# Binder substitutions against a PepSY domain-containing protein

The target is a PepSY domain-containing protein from Phyllobacteriaceae.

Target sequence: MKNKAVYLALSAALVSGSAYALDLVPGTQLGTGLAAISGELSESGFEITRYDRNAGMIEVYAVKGDVRHEVHIDPATGKITRVESTTRRGPSPLPGASEEQVRAMLADQGYEIMTFERERRKIEVYAKKDGRLWEIKVHPGTGEVLSVEAEG

Starting minibinder: MRRKRDSERWFPFPVDDDGPVLVYVRVNRRGRIVRIIIFLNGSRIRSIDPERLERRIERRLRRYRR

Co-folded model of the target and the binder:
Amino acid sequence: MKNKAVYLALSAALVSGSAYALDLVPGTQLGTGLAAISGELSESGFEITRYDRNAGMIEVYAVKGDVRHEVHIDPATGKITRVESTTRRGPSPLPGASEEQVRAMLADQGYEIMTFERERRKIEVYAKKDGRLWEIKVHPGTGEVLSVEAEG
Amino acid sequence: MRRKRDSERWFPFPVDDDGPVLVYVRVNRRGRIVRIIIFLNGSRIRSIDPERLERRIERRLRRYRR
Repeated sequence: MKNKAVYLALSAALVSGSAYALDLVPGTQLGTGLAAISGELSESGFEITRYDRNAGMIEVYAVKGDVRHEVHIDPATGKITRVESTTRRGPSPLPGASEEQVRAMLADQGYEIMTFERERRKIEVYAKKDGRLWEIKVHPGTGEVLSVEAEG
Repeated sequence: MRRKRDSERWFPFPVDDDGPVLVYVRVNRRGRIVRIIIFLNGSRIRSIDPERLERRIERRLRRYRR
């Protein structure tokens, strides 16, 4: 019963976002922790898929529609320092390296895969090896390893 | 120290019945957290209370810092 009487709350949530729209640009204040950042982004319709924080930077992947935004935030101020945006939902233009093949290749090299994400322009893998976390980028069409970076 | 000065810990944090949130934490030799990575599955953030997730991560890390 109360839910039908609370159209004002729904209407406020559906405001077109002219003067109150969140601009994902350098200088915008989001916050210094997951709760504050996700609150600001969620209010504007973004979904967070990754929160990555170290002493010098907070990096957040925020998705709205078909666009993924990689947002860098100064952990001291909570302000955006950089934004990079890419379209996520494009299909591979060619039959690509299978997930099974990429997983097998990395396992043969001693990696224990933690996450596997296929994107239009790369496959991104986080994997453990030798007690470390590795970020591995793989060509989505050929299965070639493009980069391997230790996270530390 | 050729490999690293830090120890690495990986924690699967179940946040609801629909699947885990994967959290990676690196802790230096003094016991300070030097990096946190949280992987969120697609649209799951709307079903997750971010403040609750942060508190659960901090509680889990306090146990390991002891």

Every structure and binding outcome here is a computer prediction, not a laboratory measurement.

## 1. I38D, G42R, S43A, L53D

Introduce I38D, G42R, S43A and L53D into the binder and what you get is a predicted decline in binding. In the starting design, the parent sequence for now, I38 in strand 2 rests against target Y51 and shares a backbone hydrogen bond with it. The other replaced residues only graze the target. Aspartate may suit that aromatic neighbor poorly, but the variant has no reliable pose to check.

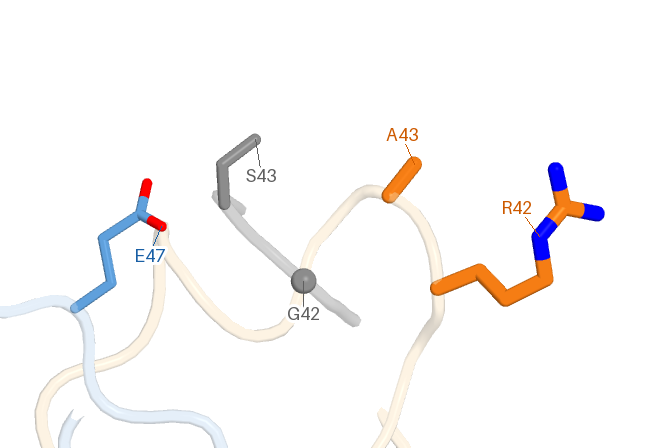
G42R and S43A near target E47, overlaid on the parent's pose, with old side chains gray, new ones orange and target residues blue. These views use one predicted model apiece and draw its polar contacts as dashes; some don't hold up in repeat predictions, and the text doesn't count them.

## 2. R26M, R35F, I38V, F39S

As a result of R26M, R35F, I38V and F39S, predicted affinity is lost. The parent's R35 forms salt bridges with target D52 and E151, its F39 lies against target R50, T115 and Y126, and its R26 touches target G152. The variant, which cannot be docked with confidence, gives up charge and bulk together, so the cause is unclear.

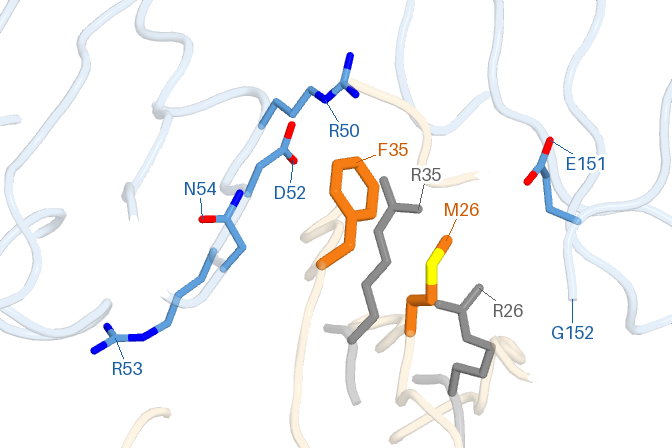
R35F and R26M with target R50, D52, N54, E151 and G152.

## 3. L22R, L53G

The verdict on L22R with L53G is reduced binding in the model. Binder L22, in strand 1, makes a hydrophobic contact with target M114, while L53 sits in the binder's helix. Arginine could spoil that contact and glycine could loosen the helix, though no dependable pose emerges.

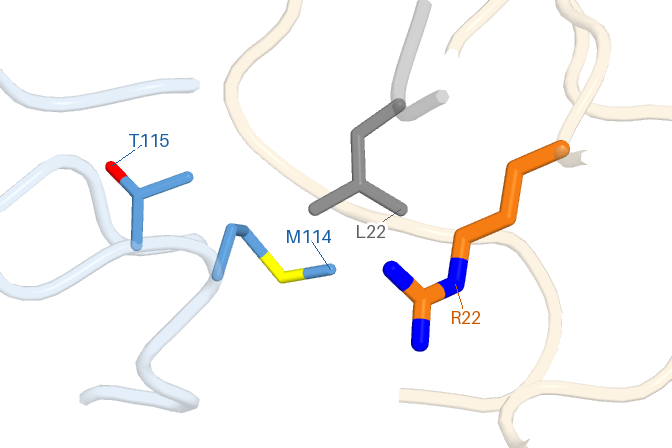
L22R beside target M114 and T115, overlaid on the parent's pose.

## 4. R35H, I36H, E54Y

In this binder, R35H, I36H and E54Y reduce predicted binding. The parent's I36 pairs backbone to backbone with target R53, and its helical E54 hydrogen-bonds to the backbone of target L34 and A35. The new pose is uncertain, but a mostly neutral histidine and a bulky tyrosine may replace the charged R35 and E54 poorly.

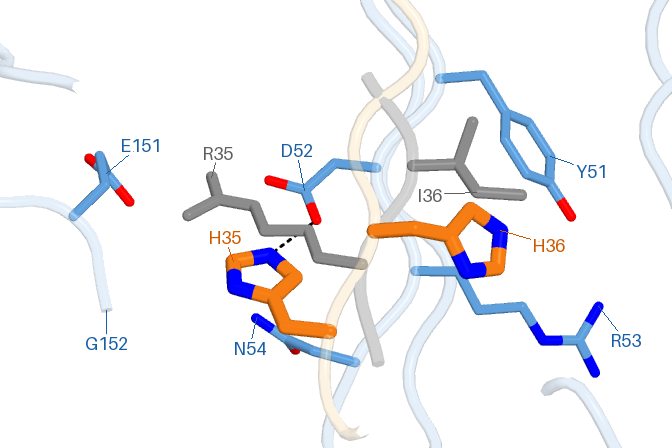
R35H and I36H with target D52, R53, N54 and E151.

## 5. K4Y, E8Q, L40S

Annotation for K4Y, E8Q and L40S: roughly affinity-neutral, as predicted. Binder loop residues K4 and E8 have no lasting target contact. L40 nestles against target I48 and T49 and bonds to the T49 backbone, which serine could also do in principle. The pose is unreliable, so this is weak evidence that leucine is dispensable. The parent is retained.

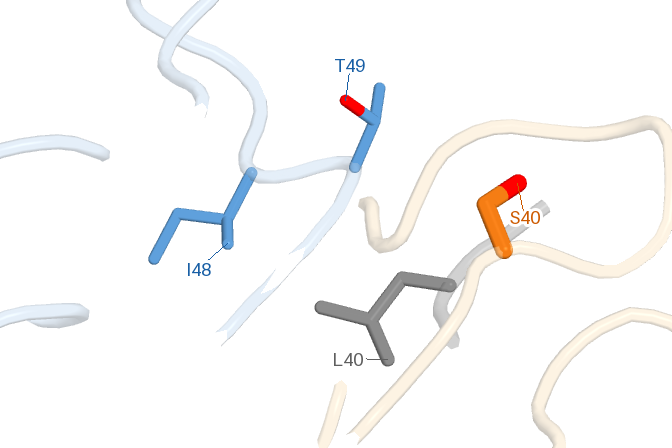
L40S beside target I48 and T49.

## 6. K4R, I37V, L40E, E51D

Introduce K4R, I37V, L40E and E51D, and modelled binding declines. Valine trims the parent's I37, which leans on target R50 and D52, and glutamate puts a charge where L40 meets hydrophobic target I48. Binder E51 only brushes target A35. Poorer packing is plausible, though no trustworthy pose supports it.

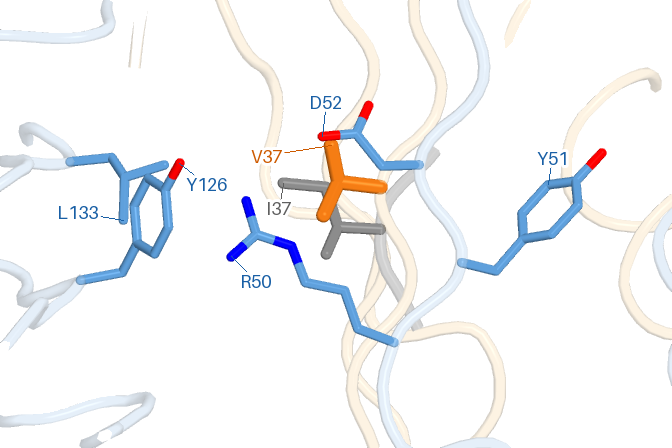
I37V with target R50, Y51, D52 and Y126.

## 7. I38P, E54R

As a result of I38P and E54R, computed affinity falls. Proline lacks the amide hydrogen used in strand pairing, so it probably disturbs the link from binder position 38 to target Y51. Arginine reverses the binder's charge beside target L34 and A35. The model cannot place this variant securely.

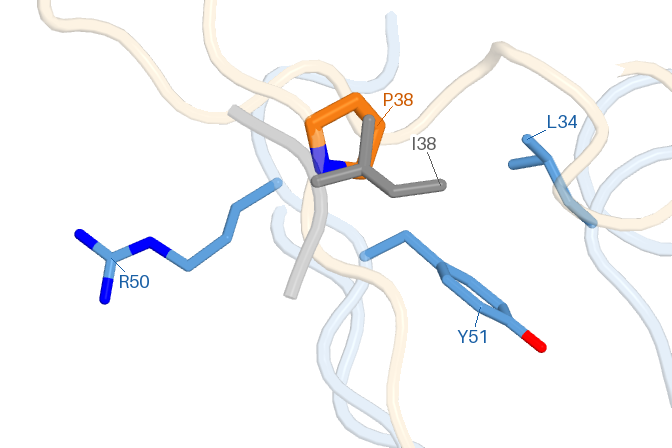
I38P near target L34, R50 and Y51, overlaid on the parent's pose.

## 8. E8K, I37E, F39Y, L53R

The predicted verdict on E8K, I37E, F39Y and L53R is reduced binding. Glutamate brings a negative charge to the site where binder I37 meets both R50 and acidic D52 on the target, and tyrosine adds a hydroxyl to the packed F39 ring. Either might be unwelcome, but the pose is too uncertain to say.

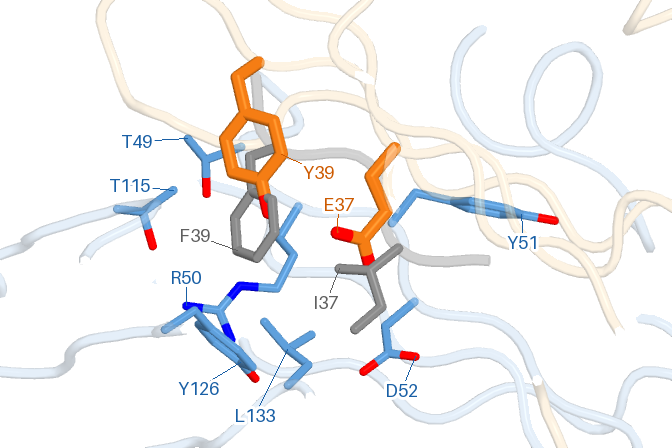
F39Y and I37E with target R50, D52, T115 and Y126, overlaid on the parent's pose.

## 9. Y24W, I36R, G42P

In this binder, Y24W, I36R and G42P greatly boost predicted binding. W24, in strand 1, keeps the contact with target L133 using a larger ring, and R36 preserves the backbone bond to target R53. Where the loop glycine hardly reached the target, P42 packs against its E47 and T49. Binder L40 also gains contact with target R50, although binder R35 now sits near that like charge.

A stiffer loop and more nonpolar surface may explain the gain, but the substitutions are not tested separately. This variant becomes the parent sequence.

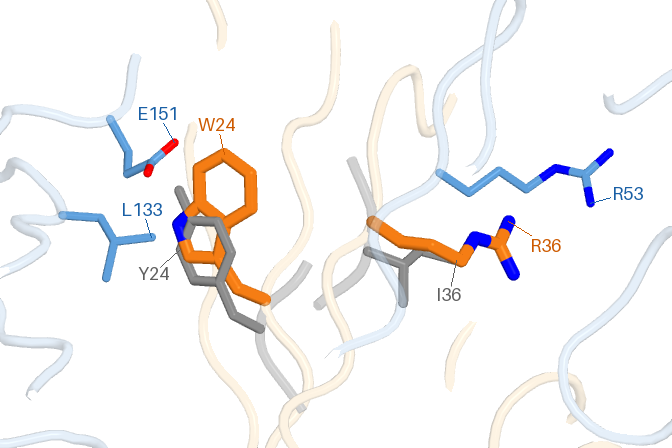
Y24W and I36R with target R53, L133 and E151.

## 10. R26Q, R46N

Annotation for R26Q with R46N: predicted to be affinity-reducing. Binder position 26 now has no stable target contact with either side chain. Loop residue R46, however, forms a salt bridge with target E47, whereas N46 merely skims target S42. Losing that charge pair is the likeliest cause. Binder I45 picks up target E47, but L40 loses target R50 and E54 stops packing on target A35.

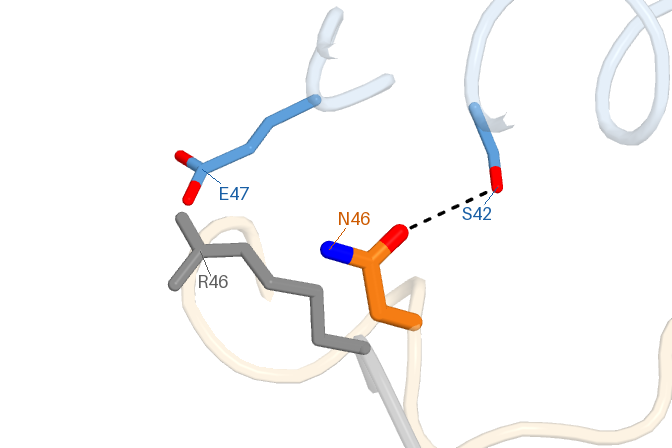
R46N with target S42 and E47.

## 11. R35Y, S43R

Introduce R35Y and S43R and the prediction is improved binding. Binder Y35 gives up a salt bridge with target D52, but escapes the like charge of target R50 and packs against target Y51 and R53. In the loop, R43 forms a salt bridge with target E47, which serine did not steadily reach.

The pose also moves, with strand 2 slipping by one residue. The backbone bond to target R53 passes from binder R36 to Y35, and that to target Y51 from I38 to I37. Binder R36 now pairs with target D52, though close to R50. The gain may reflect this whole rearrangement, and the variant becomes the parent sequence.

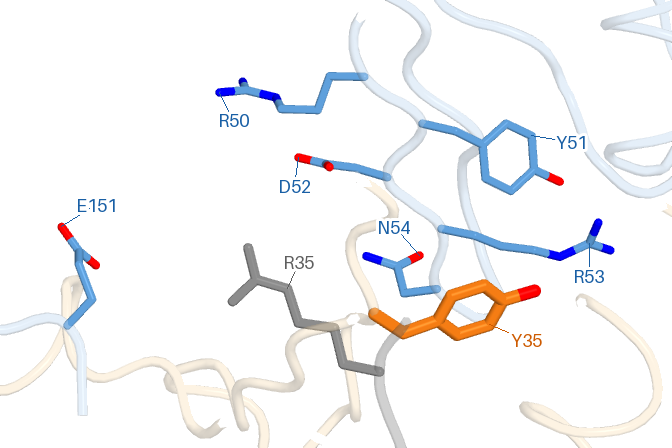
R35Y with target R50, Y51, D52 and R53.

## 12. V34I, I37K, F39P, P42Y

As a result of V34I, I37K, F39P and P42Y, much of the predicted affinity is lost. The parent's F39 now lies against target L34 and I48 through Y51, with a backbone bond to T49. Its V34 touches target N54, and P42 covers target E47 to T49. No credible pose results; proline at 39 probably disrupts strand pairing, while lysine at 37 puts a charge against target Y51.

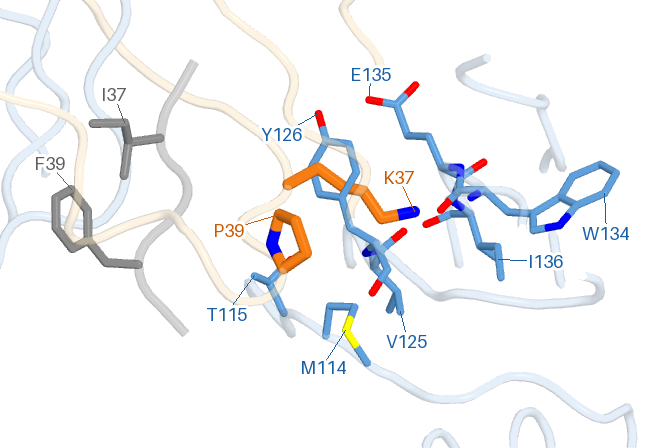
F39P and I37K overlaid on the parent's pose, with target M114, T115, Y126 and E135.

## 13. I37L, P50I, E54I

The verdict on I37L, P50I and E54I is sharply reduced binding in the model. Binder L37 keeps its hold on target Y51, while in the helix I50 retains target L34 but loses A35. The largest change is at binder position 54. Glutamate hydrogen-bonds to the target's L34 backbone and Y51 and forms a salt bridge with its R53, whereas isoleucine makes no lasting contact. Binder E58 loses its bridge to R53 too. This polar network probably accounts for much of the drop.

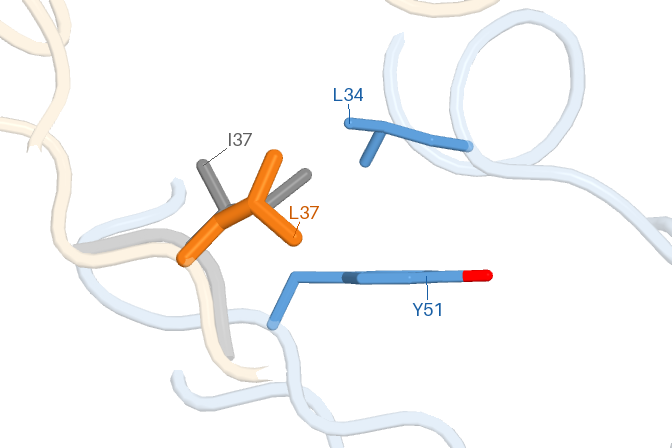
I37L with target L34 and Y51.

## 14. I37F, F39Q, R43H

In this binder, I37F, F39Q and R43H greatly reduce predicted binding. Phenylalanine at 37 may crowd target Y51, glutamine replaces the ring lying against target L34 and I48, and histidine is a poorer partner for target E47. With no convincing pose, their contributions stay unresolved.

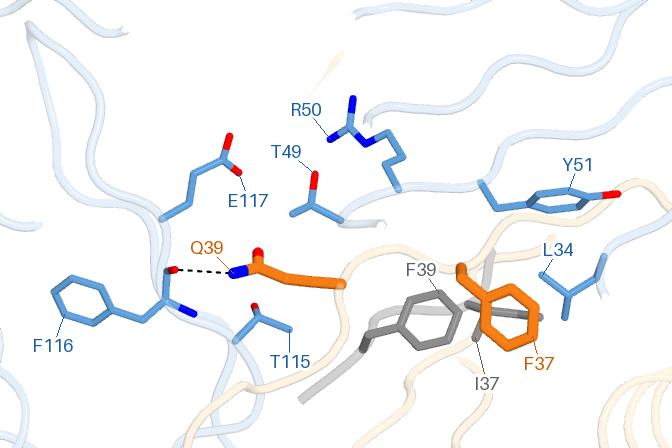
F39Q and I37F with target L34, T49, R50 and Y51.

## 15. E8R, F39Y, P42E

Annotation for E8R, F39Y and P42E: strongly affinity-reducing, by prediction. Binder E8 has no steady partner, so suspicion falls on the others. The tyrosine hydroxyl may fit badly near target L34 and I48, and glutamate trades proline's rigidity for a negative charge beside acidic target E47. The pose is again unreliable.

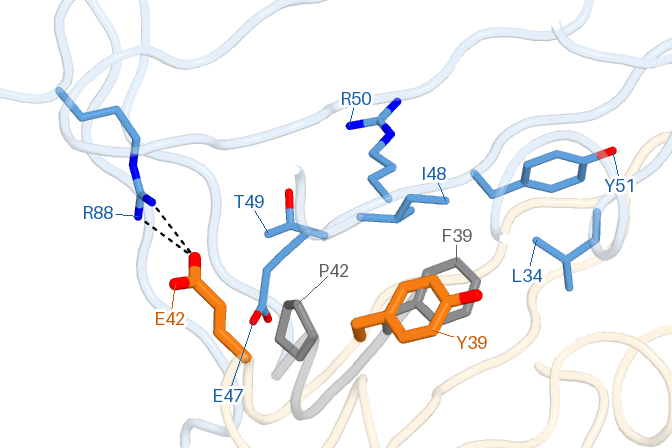
F39Y and P42E with target L34, E47, I48, T49 and Y51.

## 16. R36N, F39L, L40S, P42Q

Introduce R36N, F39L, L40S and P42Q and what you get is a steep predicted decline in binding. Asparagine cannot keep R36's salt bridge with target D52, leucine offers less surface than F39, and glutamine removes the loop's proline. Binder L40, now against target M114, shrinks too. L40S appeared in the roughly neutral variant 5, so it need not be the culprit, and no firm pose settles the matter.

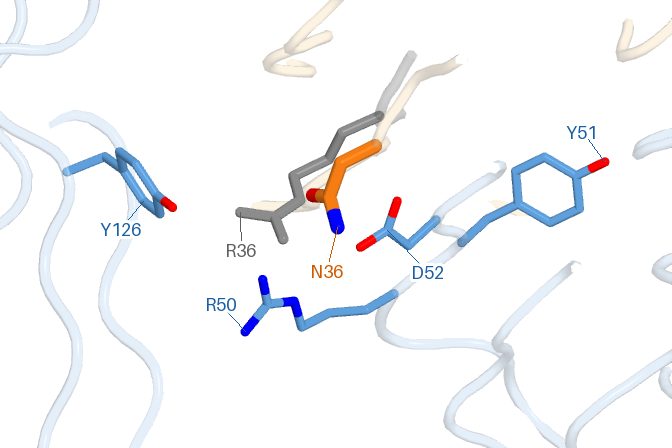
R36N with target R50, Y51, D52 and Y126.

## 17. R3F, I33L, P50L, E51D

As a result of R3F, I33L, P50L and E51D, predicted affinity is gained. Binder F3 makes no stable contact, and L33 and D51 are as peripheral as their predecessors. L50 packs on target L34 and A35 as proline did, perhaps more snugly. Binder F11 gains target G152, while W10, F39 and P42 lose target E151, R50 and E47 respectively. These contacts do not clearly explain the improvement. The variant is carried forward.

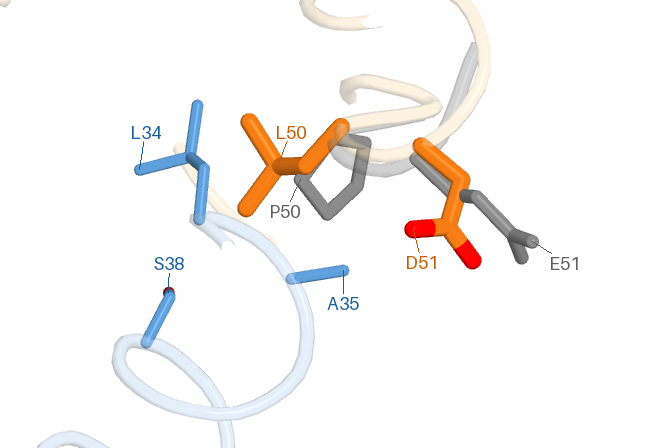
P50L and E51D with target L34, A35 and S38.

## The best design and what the target favors

Variant 17 is the best overall, with a confidently modelled interface and far better predicted binding than the start. It carries R3F, Y24W, I33L, R35Y, I36R, G42P, S43R, P50L and E51D.

Final sequence: MRFKRDSERWFPFPVDDDGPVLVWVRVNRRGRLVYRIIFLNPRRIRSIDLDRLERRIERRLRRYRR

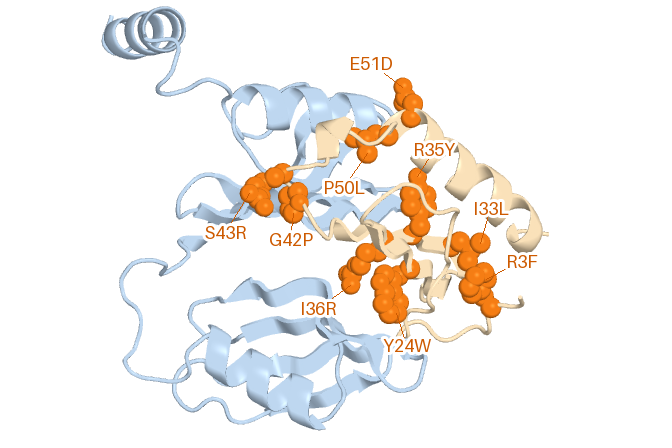
The final complex, with the target pale blue, the binder pale orange and side chains that differ from the start as orange spheres.

The predictions favor a binder strand paired with the target's T49, Y51 and R53 backbone, through binder F39, I37 and Y35. They favor aromatic rings at binder 35 and 39, an aliphatic side chain at 37, and arginine at 36 facing target D52. Around this core sit nonpolar binder residues: L22 and W24 on target L133, I38 on Y126, L40 on M114, P42 on I48 and T49, and L50 on L34 and A35. Acidic binder E54 and E58 complement target R53, and a basic loop residue appears useful near target E47.

The predictions argue against proline within the pairing strand, against replacing binder F39, P42 or E54, and against charge at binder 37. Because substitutions always come in groups, each single-position preference remains an inference.